Q: The target is an HPt domain-containing protein from Rhodobacterales, and the binder is a 94-residue minibinder. The site is a helical surface where greasy side chains lie among acids, with a few arginines at one edge. How can one small protein satisfy both the oily and the charged parts? These are the sequences.
Target: MIDWTRVEELRDEIGADCFDEVVNLFLAEAGDVVTRLRDNPDVSRLAVDLHFLKGGVLNLGFVAVSHLCTEGESLASSGQGDRFDITALVTTYEQSRLAFLTEYQSRLAVRASAG
Starting binder: SLKNVKFSPKMEDFLKSFIDVSVRRVARRPGKEELAILASRVFENAVEKEGLGAFDKLREALEDFKNSGKVSERTFKQLMEAVDKGEEIAEKAQ

This is the structural model for those sequences.
């Protein structure tokens, strides 16, 4: 579900001191796009929205979401954007977000237990 | 003036995504102080790992966003100031 190797490498590279804030920023902006796709889909914006999601969520290790974004970009680029399963994207994103947040503290030692 | 250091492909992808996310955040919620501070820390840490050439790549990415119309002048100035600040700190630490 989540590519924790990538997440942990990124944390090591950009520093633990700002990583939580970077994660929150990515989740907030990705979540905004997913919510708009769910509530007010706009096929004309689909390729742009999916390109943004793909890059952003891959850095959080959301491999399944990134894969769906790649498929949706391909459909939108060939004029078949109306065939993209937005429901599957939204469901997969929410499942990935919950899996990520469930394990995030224990894996990256954000450590409520250390306090 | 690039150094002999290159970003890894994963770090380059991250920094481009971080800039894109930052642009969207400012467009959606115009408030500059928190994001500028975060951006300065991210850029400084990236240079610590990747070397001083990192700042030229960040400037190129920001200029590309500006030239494509994806970033307002206000947002561009804010993020560019964060890059300049991070570079100044990194150069003094050398």
């Amino acid at each position: 579900m989540i590519d924790w190797t990538r997440v942990e490498e990124l944390r090591d590279e950009i520093g633990a001191d700002c990583f939580d804030e970077v994660v929150n920023l990515f989740l907030a902006e990705a979540g905004d796009v997913v919510t708009r796709l769910r509530d007010n889909p706009d096929v004309s914006r689909l390729a742009v929205d999916l390109h943004f999601l793909k890059g952003g969520v891959l850095n959080l290790g959301f491999v399944a979401v990134s894969h769906l974004c790649t498929e949706g970009e391909s459909l939108a680029s060939s004029g078949q954007g109306d065939r993209f399963d937005i429901t599957a994207l939204v469901t997969t994103y929410e499942q990935s977000r919950l899996a990520f947040l469930t394990e995030y503290q224990s894996r990256l030692a954000v450590r409520a237990s250390a306090g | 003036s690039l150094k002999n250091v290159k970003f890894s492909p994963k770090m380059e992808d991250f920094l481009k995504s971080f800039i894109d996310v930052s642009v969207r955040r400012v467009a959606r919620r115009p408030g500059k102080e928190e994001l500028a501070i975060l951006a300065s820390r991210v850029f400084e840490n990236a240079v610590e790992k990747e070397g001083l050439g990192a700042f030229d790549k960040l400037r190129e990415a920001l200029e590309d966003f500006k030239n494509s119309g994806k970033v307002s002048e206000r947002t561009f100035k804010q993020l560019m100031e964060a890059v300049d600040k991070g570079e100044e700190i990194a150069e003094k630490a050398q």

A: It has to bury nonpolar side chains on the target's L10, I14, V22, L25, F26 and F52, while placing charge sensibly near acids such as E9, E13, E29 and D32 and near the arginines R36 and R45. Both the poses and the rankings here are a model's computed predictions of binding, not measurements. In the starting pose, binder helix 1 does most of the work, with F14 and F18 in the greasy strip and R25 and R28 facing acids.

Q: Trial 1 is D20S. D20 sits on helix 1 against the target's F52. How would this change the binder's engagement with the target?

A: It is predicted to strengthen engagement by a large margin, so S20 is carried forward. S20 only grazes F52. Elsewhere, binder K85 gains a salt bridge with E21 and I89 reaches I14, though M11 loses I14. A likely reason is that a charged carboxylate is a poor neighbour for an aromatic ring, and a small neutral serine is easier to accommodate.

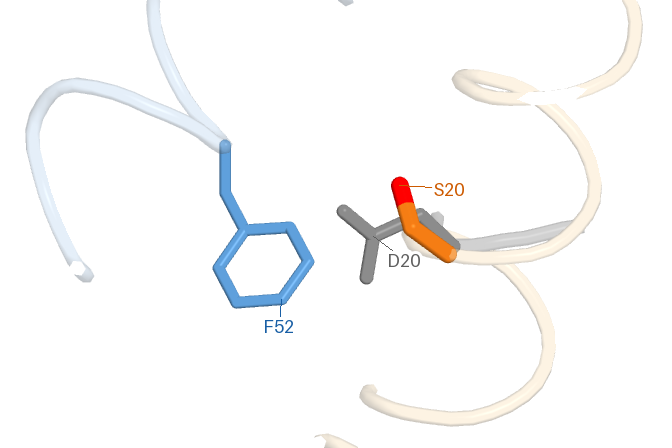
D20S beside the target's F52, with the old side chain in gray, the new one in orange and the target's residues in blue. These views use one predicted model apiece and draw its polar contacts as dashes; some don't hold up in repeat predictions, and the text doesn't count them.

Q: Trial 2 is L58I, on helix 3, where L58 has no steady contact with the target. How should this variant be ranked against the best design so far?

A: Below it, by prediction, so L58 stays. I58 doesn't touch the target either. The one recorded difference is that binder F18 loses V22, and the contacts don't show why a change this remote would cause that.

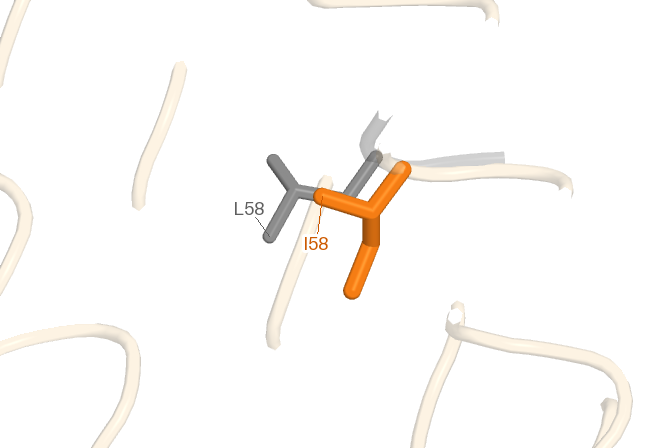
L58I on helix 3, with no target residue close enough to be drawn.

Q: Trial 3 is E50Y. E50 is on helix 2 and makes no steady contact in the best design so far. Explain how this changes binding.

A: It is expected to erode binding badly, and E50 is kept. Y50 does hydrogen-bond to the target's E13, but the whole pose shifts. Helix 4 loses K85's salt bridge with E21 and I89's contacts with I14 and C18. Perhaps the bulky ring fits only if the binder moves, which costs more than one new hydrogen bond returns.

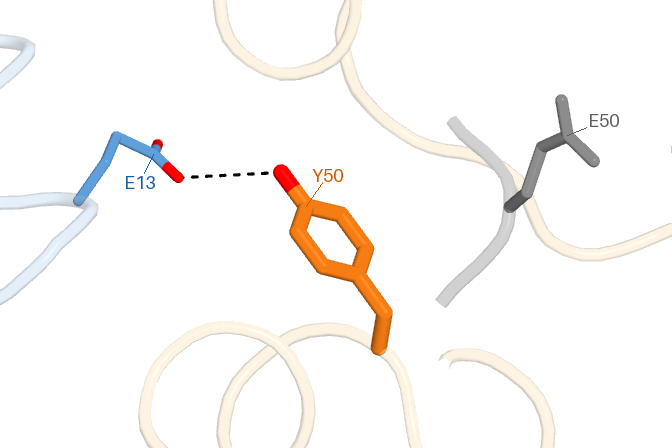
E50Y near the target's E13, with the old binder laid onto the new pose.

Q: Trial 4 combines K10L, M11F and P30E, all on helix 1. K10 forms a salt bridge with the target's E9, M11 rests on E13, and P30 touches nothing steadily. How does this variant bind compared with the best design so far?

A: It is predicted to bind more tightly, and all three changes are carried forward. The binder's L10 now lies against the target's R6, E9 and L10, while F11 covers E13 and I14. E30 makes no steady contact. The extra nonpolar contact may outweigh the lost salt bridge, but the trial can't say which change deserves the credit.

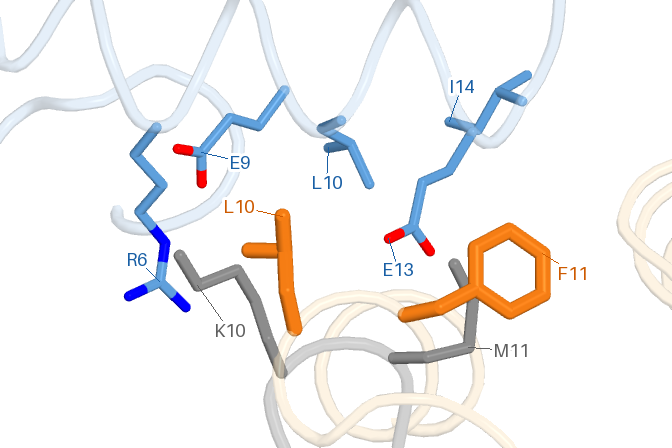
K10L and M11F beside the target's R6, E9, L10, E13 and I14.

Q: Trial 5 is R41K, on helix 2. R41 just brushes the target's H51. Does binding get better or worse?

A: Most likely neither: the prediction is about level, and R41 stays. K41 has no steady contact. Both side chains are positive and little was touching to begin with, so there was probably not much to lose.

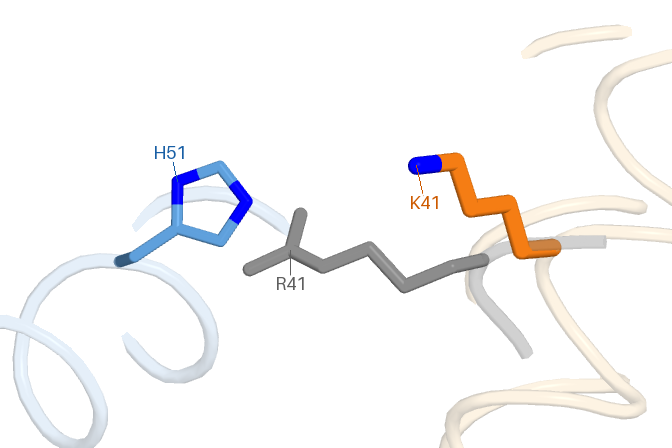
R41K near the target's H51.

Q: Trial 6 combines S22V and R25Y on helix 1 with K92R on helix 4. S22 lightly touches the target's L25. R25 lies along A28 and E29 and forms salt bridges with E29 and D32. K92 pairs with the target's D17. Does this variant outperform the best design so far?

A: No, it is predicted to underperform by a wide margin, and none of the three is kept. V22 touches L25 as lightly as before, and R92 keeps the salt bridge with D17. Y25 only skims E29. Losing a positive charge between two acids is the likeliest cause, though the three changes were not tested apart.

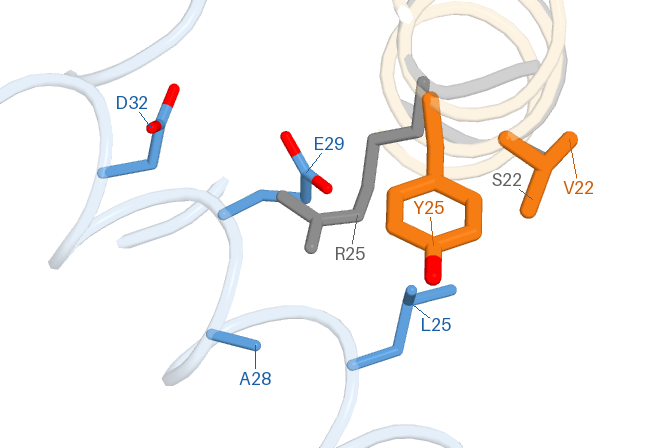
R25Y and S22V beside the target's L25, A28, E29 and D32.

Q: Trial 7 is E33K, on helix 2. E33 forms a salt bridge with the target's R45. How would this change the binder's engagement?

A: It is predicted to weaken engagement greatly, so E33 stays. K33 has no steady contact with the target. The swap gives up an attraction and puts a positive charge where the partner was an arginine, which probably explains the drop.

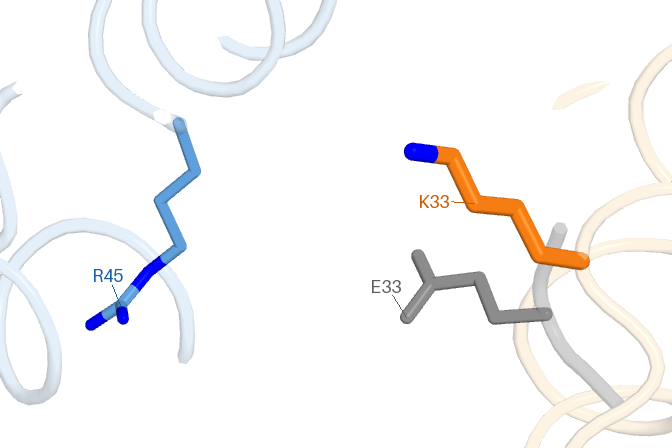
E33K near the target's R45.

Q: Trial 8 is S17D, in the middle of helix 1. S17 touches the target's F26, and its side chain hydrogen-bonds to the backbone of G55. How should this variant be ranked?

A: Above the best design so far, by prediction, and the binder's D17 is carried forward. It still touches F26, now also rests against G55, and hydrogen-bonds to N59 instead of the G55 backbone. The longer, charged side chain may simply be a stronger polar partner here.

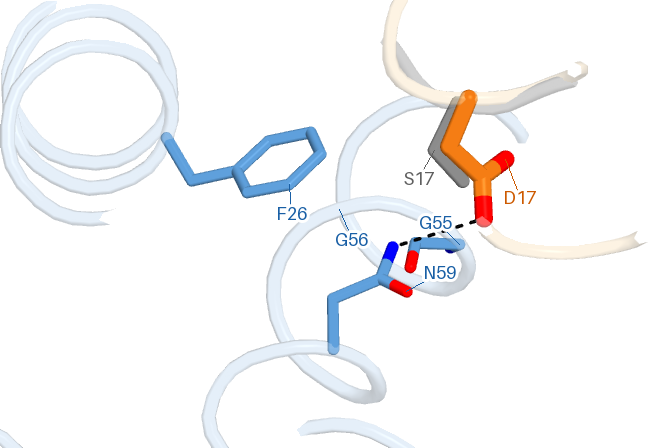
S17D among the target's F26, G55, G56 and N59.

Q: Trial 9 is F11L. F11, on helix 1, covers the target's E13 and I14. Explain how this changes binding.

A: It is expected to leave binding about as it is, and F11 stays. L11 keeps E13 but loses I14, while the binder's A93 picks up contact with E13. Both side chains are nonpolar, which may be most of what this position asks for.

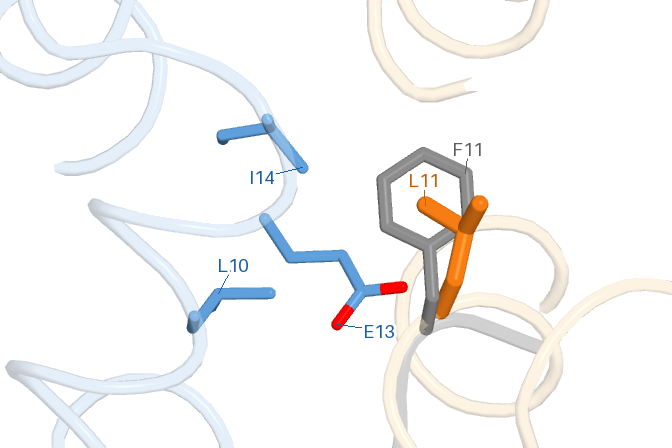
F11L beside the target's L10, E13 and I14.

Q: Trial 10 is D17F. The binder's D17 touches F26 and G55 and hydrogen-bonds to N59. How does this variant bind compared with the best design so far?

A: Much more weakly, according to the model, so D17 stays. F17 covers more surface, reaching F26, F52, G55 and G56, but it can't replace the side-chain hydrogen bond to N59. R24 also loses its salt bridge with E29. Size and grease seem a poor trade for polarity at this spot.

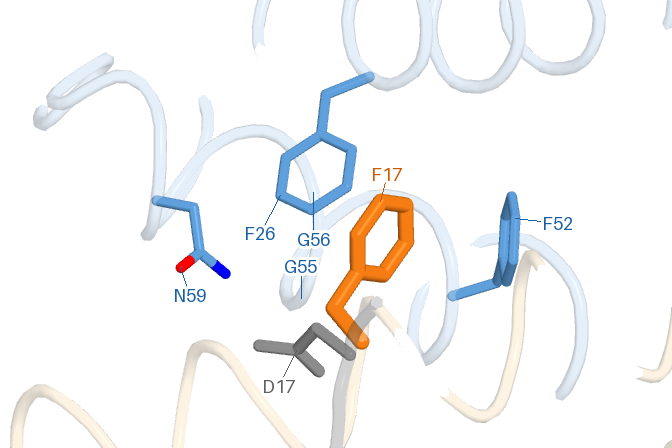
D17F among the target's F26, F52, G55, G56 and N59.

Q: Trial 11 combines D17S on helix 1, I37E on helix 2 and A61V on helix 3. The binder's D17 has the contacts just described, I37 sits on the target's F52, and A61 touches nothing steadily. Does binding get better or worse?

A: Worse, most likely, and all three are dropped. S17 keeps F26 and hydrogen-bonds to both N59 and the G55 backbone. E37 gains a salt bridge with R45 but also sits near the like-charged D49. V61 makes no steady contact. Putting a charge against F52 may hurt, but the changes came together and the blame can't be divided.

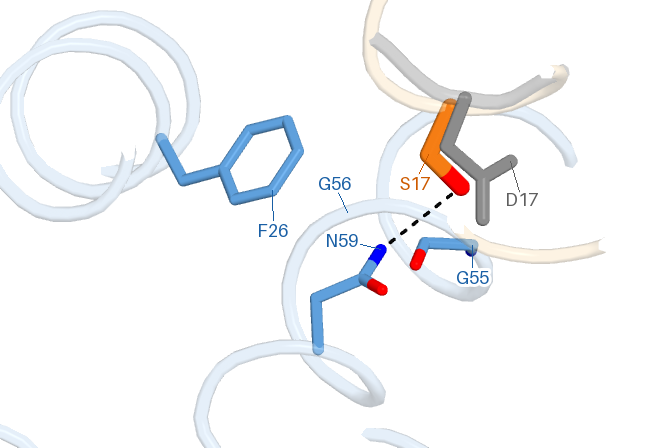
D17S among the target's F26, G55, G56 and N59.

Q: Trial 12 is S20W. S20, on helix 1, only grazes the target's F52. Does this variant outperform the best design so far?

A: No, it is predicted to underperform badly, and S20 stays. W20 lies against H51 and F52, yet D17 loses F26, and R25 loses both A28 and its salt bridge with D32. The large ring probably needs more room than this spot offers.

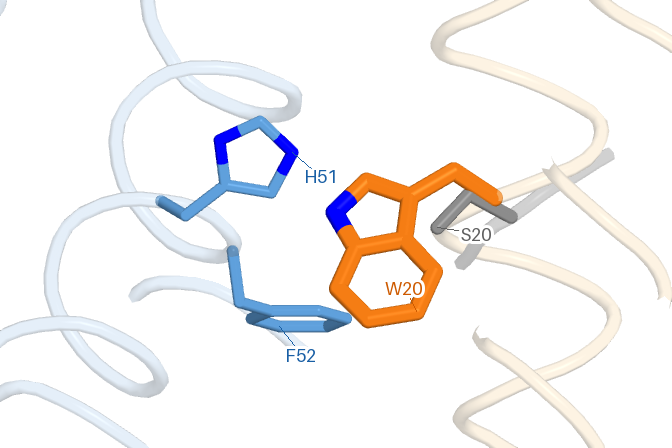
S20W beside the target's H51 and F52.

Q: Trial 13 is R28Y, on helix 1. R28 forms a salt bridge with the target's E29. How would this change the binder's engagement?

A: It is predicted to weaken engagement sharply, so R28 stays. Y28 turns to R36 and R45, touching both and hydrogen-bonding to R36. It can't replace the charge pairing with E29, which is the probable cost.

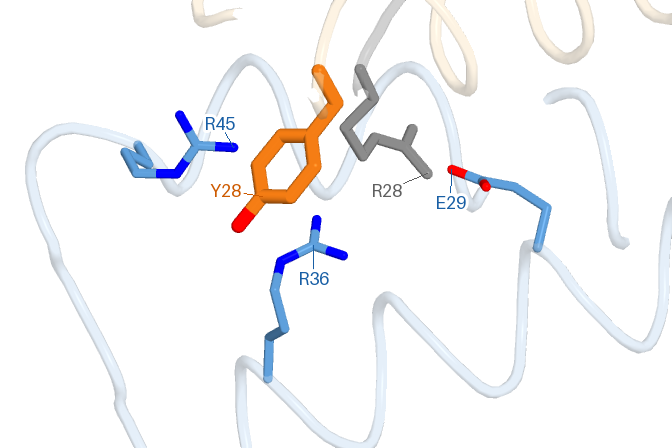
R28Y near the target's E29, R36 and R45.

Q: Trial 14 is R24Y, also on helix 1. R24 forms a salt bridge with the target's E29 and rests on F52. How should this variant be ranked?

A: Far below the best design so far, by prediction, and R24 stays. Y24 still touches E29 and F52 and adds hydrogen bonds to R36 and D49. But the salt bridge is gone, and a neutral ring can't restore it.

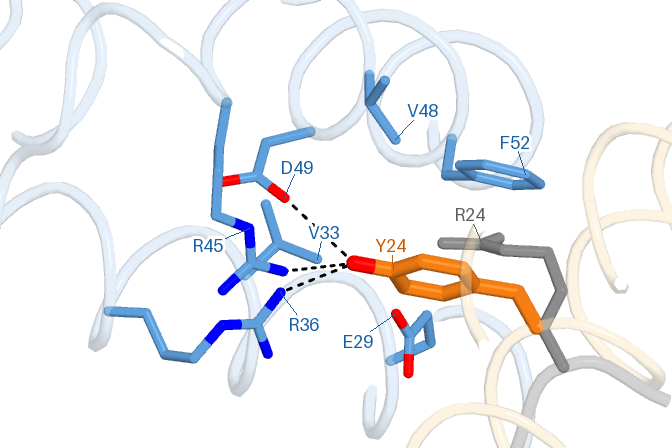
R24Y among the target's E29, V33, R36, R45, V48, D49 and F52.

Q: Trial 15 combines S8K, in the loop before helix 1, with F18Y and R24Y. S8 hydrogen-bonds to the target's E13, F18 sits on V22 and L25, and R24 is as before. Explain how this changes binding.

A: It is expected to erode binding severely, and none of the three is kept. K8 gains a salt bridge with E13, and Y18 holds V22 and L25 while adding F26. Y24 touches V48 and F52 and hydrogen-bonds to D49, but again loses the E29 salt bridge. R24Y alone already ranks far lower, so it may account for much of this; the other two remain unjudged.

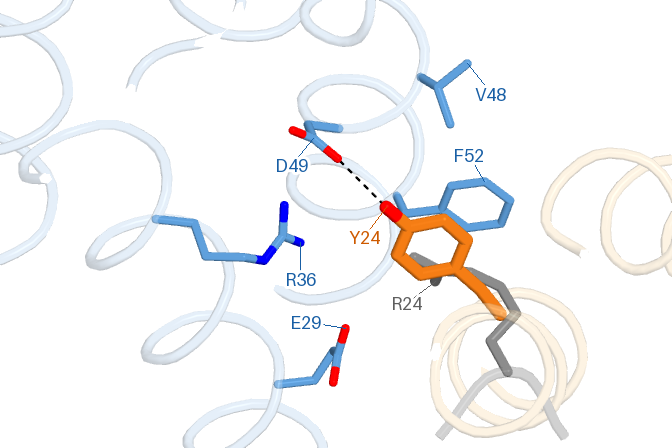
R24Y, from the combined variant, among the target's E29, R36, V48, D49 and F52.

Q: Trial 16 is R28E, at the helix 1 position that pairs with the target's E29. How does this variant bind compared with the best design so far?

A: Far more weakly, by prediction, so R28 stays. E28 makes no steady contact. Reversing the charge removes the salt bridge and leaves an acid facing an acidic patch, which likely repels.

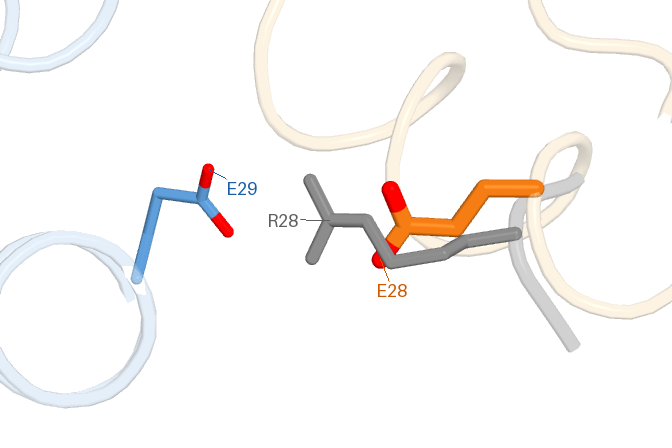
R28E near the target's E29.

Q: Which design stands as the overall best, then?

A: The one from trial 8, carrying K10L, M11F, S17D, D20S and P30E. It is predicted to bind far better than the starting design.
Best binder: SLKNVKFSPLFEDFLKDFISVSVRRVARREGKEELAILASRVFENAVEKEGLGAFDKLREALEDFKNSGKVSERTFKQLMEAVDKGEEIAEKAQ

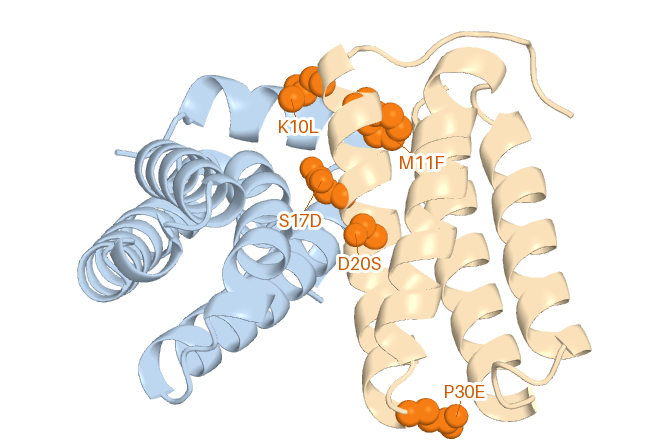
The whole complex, with the target in pale blue, the binder in pale orange and the side chains that differ from the start as orange spheres.

Q: What does this target want from a binder?

A: The predictions favor a helix 1 that is greasy at one end, polar and compact in the middle, and positive towards the other end. Positions 10 and 11 appear to suit nonpolar side chains: L10 and F11 arrived together with P30E, so their separate shares are unknown, but leucine does about as well as phenylalanine at 11. F14 and F18 fill the groove around I14, V22 and L25, though neither was tested alone.

Position 17 favors a small or medium polar side chain that can hydrogen-bond near G55 and N59. Aspartate ranks above serine in the one direct comparison, and phenylalanine falls far behind. Position 20 favors something small and neutral beside F52; both aspartate and tryptophan rank far lower.

Arginine is favored at 24 and 28, where E29 offers a salt bridge and every replacement tried costs a lot. It probably matters at 25 too, though that change came with others. On helix 2, glutamate is strongly preferred to lysine at 33, near R45, and I37 gives F52 a nonpolar neighbour, though its replacement was never isolated.

What to avoid, then, is losing positive charge opposite E29 and D32, putting positive charge near R45, or forcing bulky rings into positions 17, 20 and 50. Several losing variants gain contacts of their own, so a new contact is worth little if it costs a well-matched one.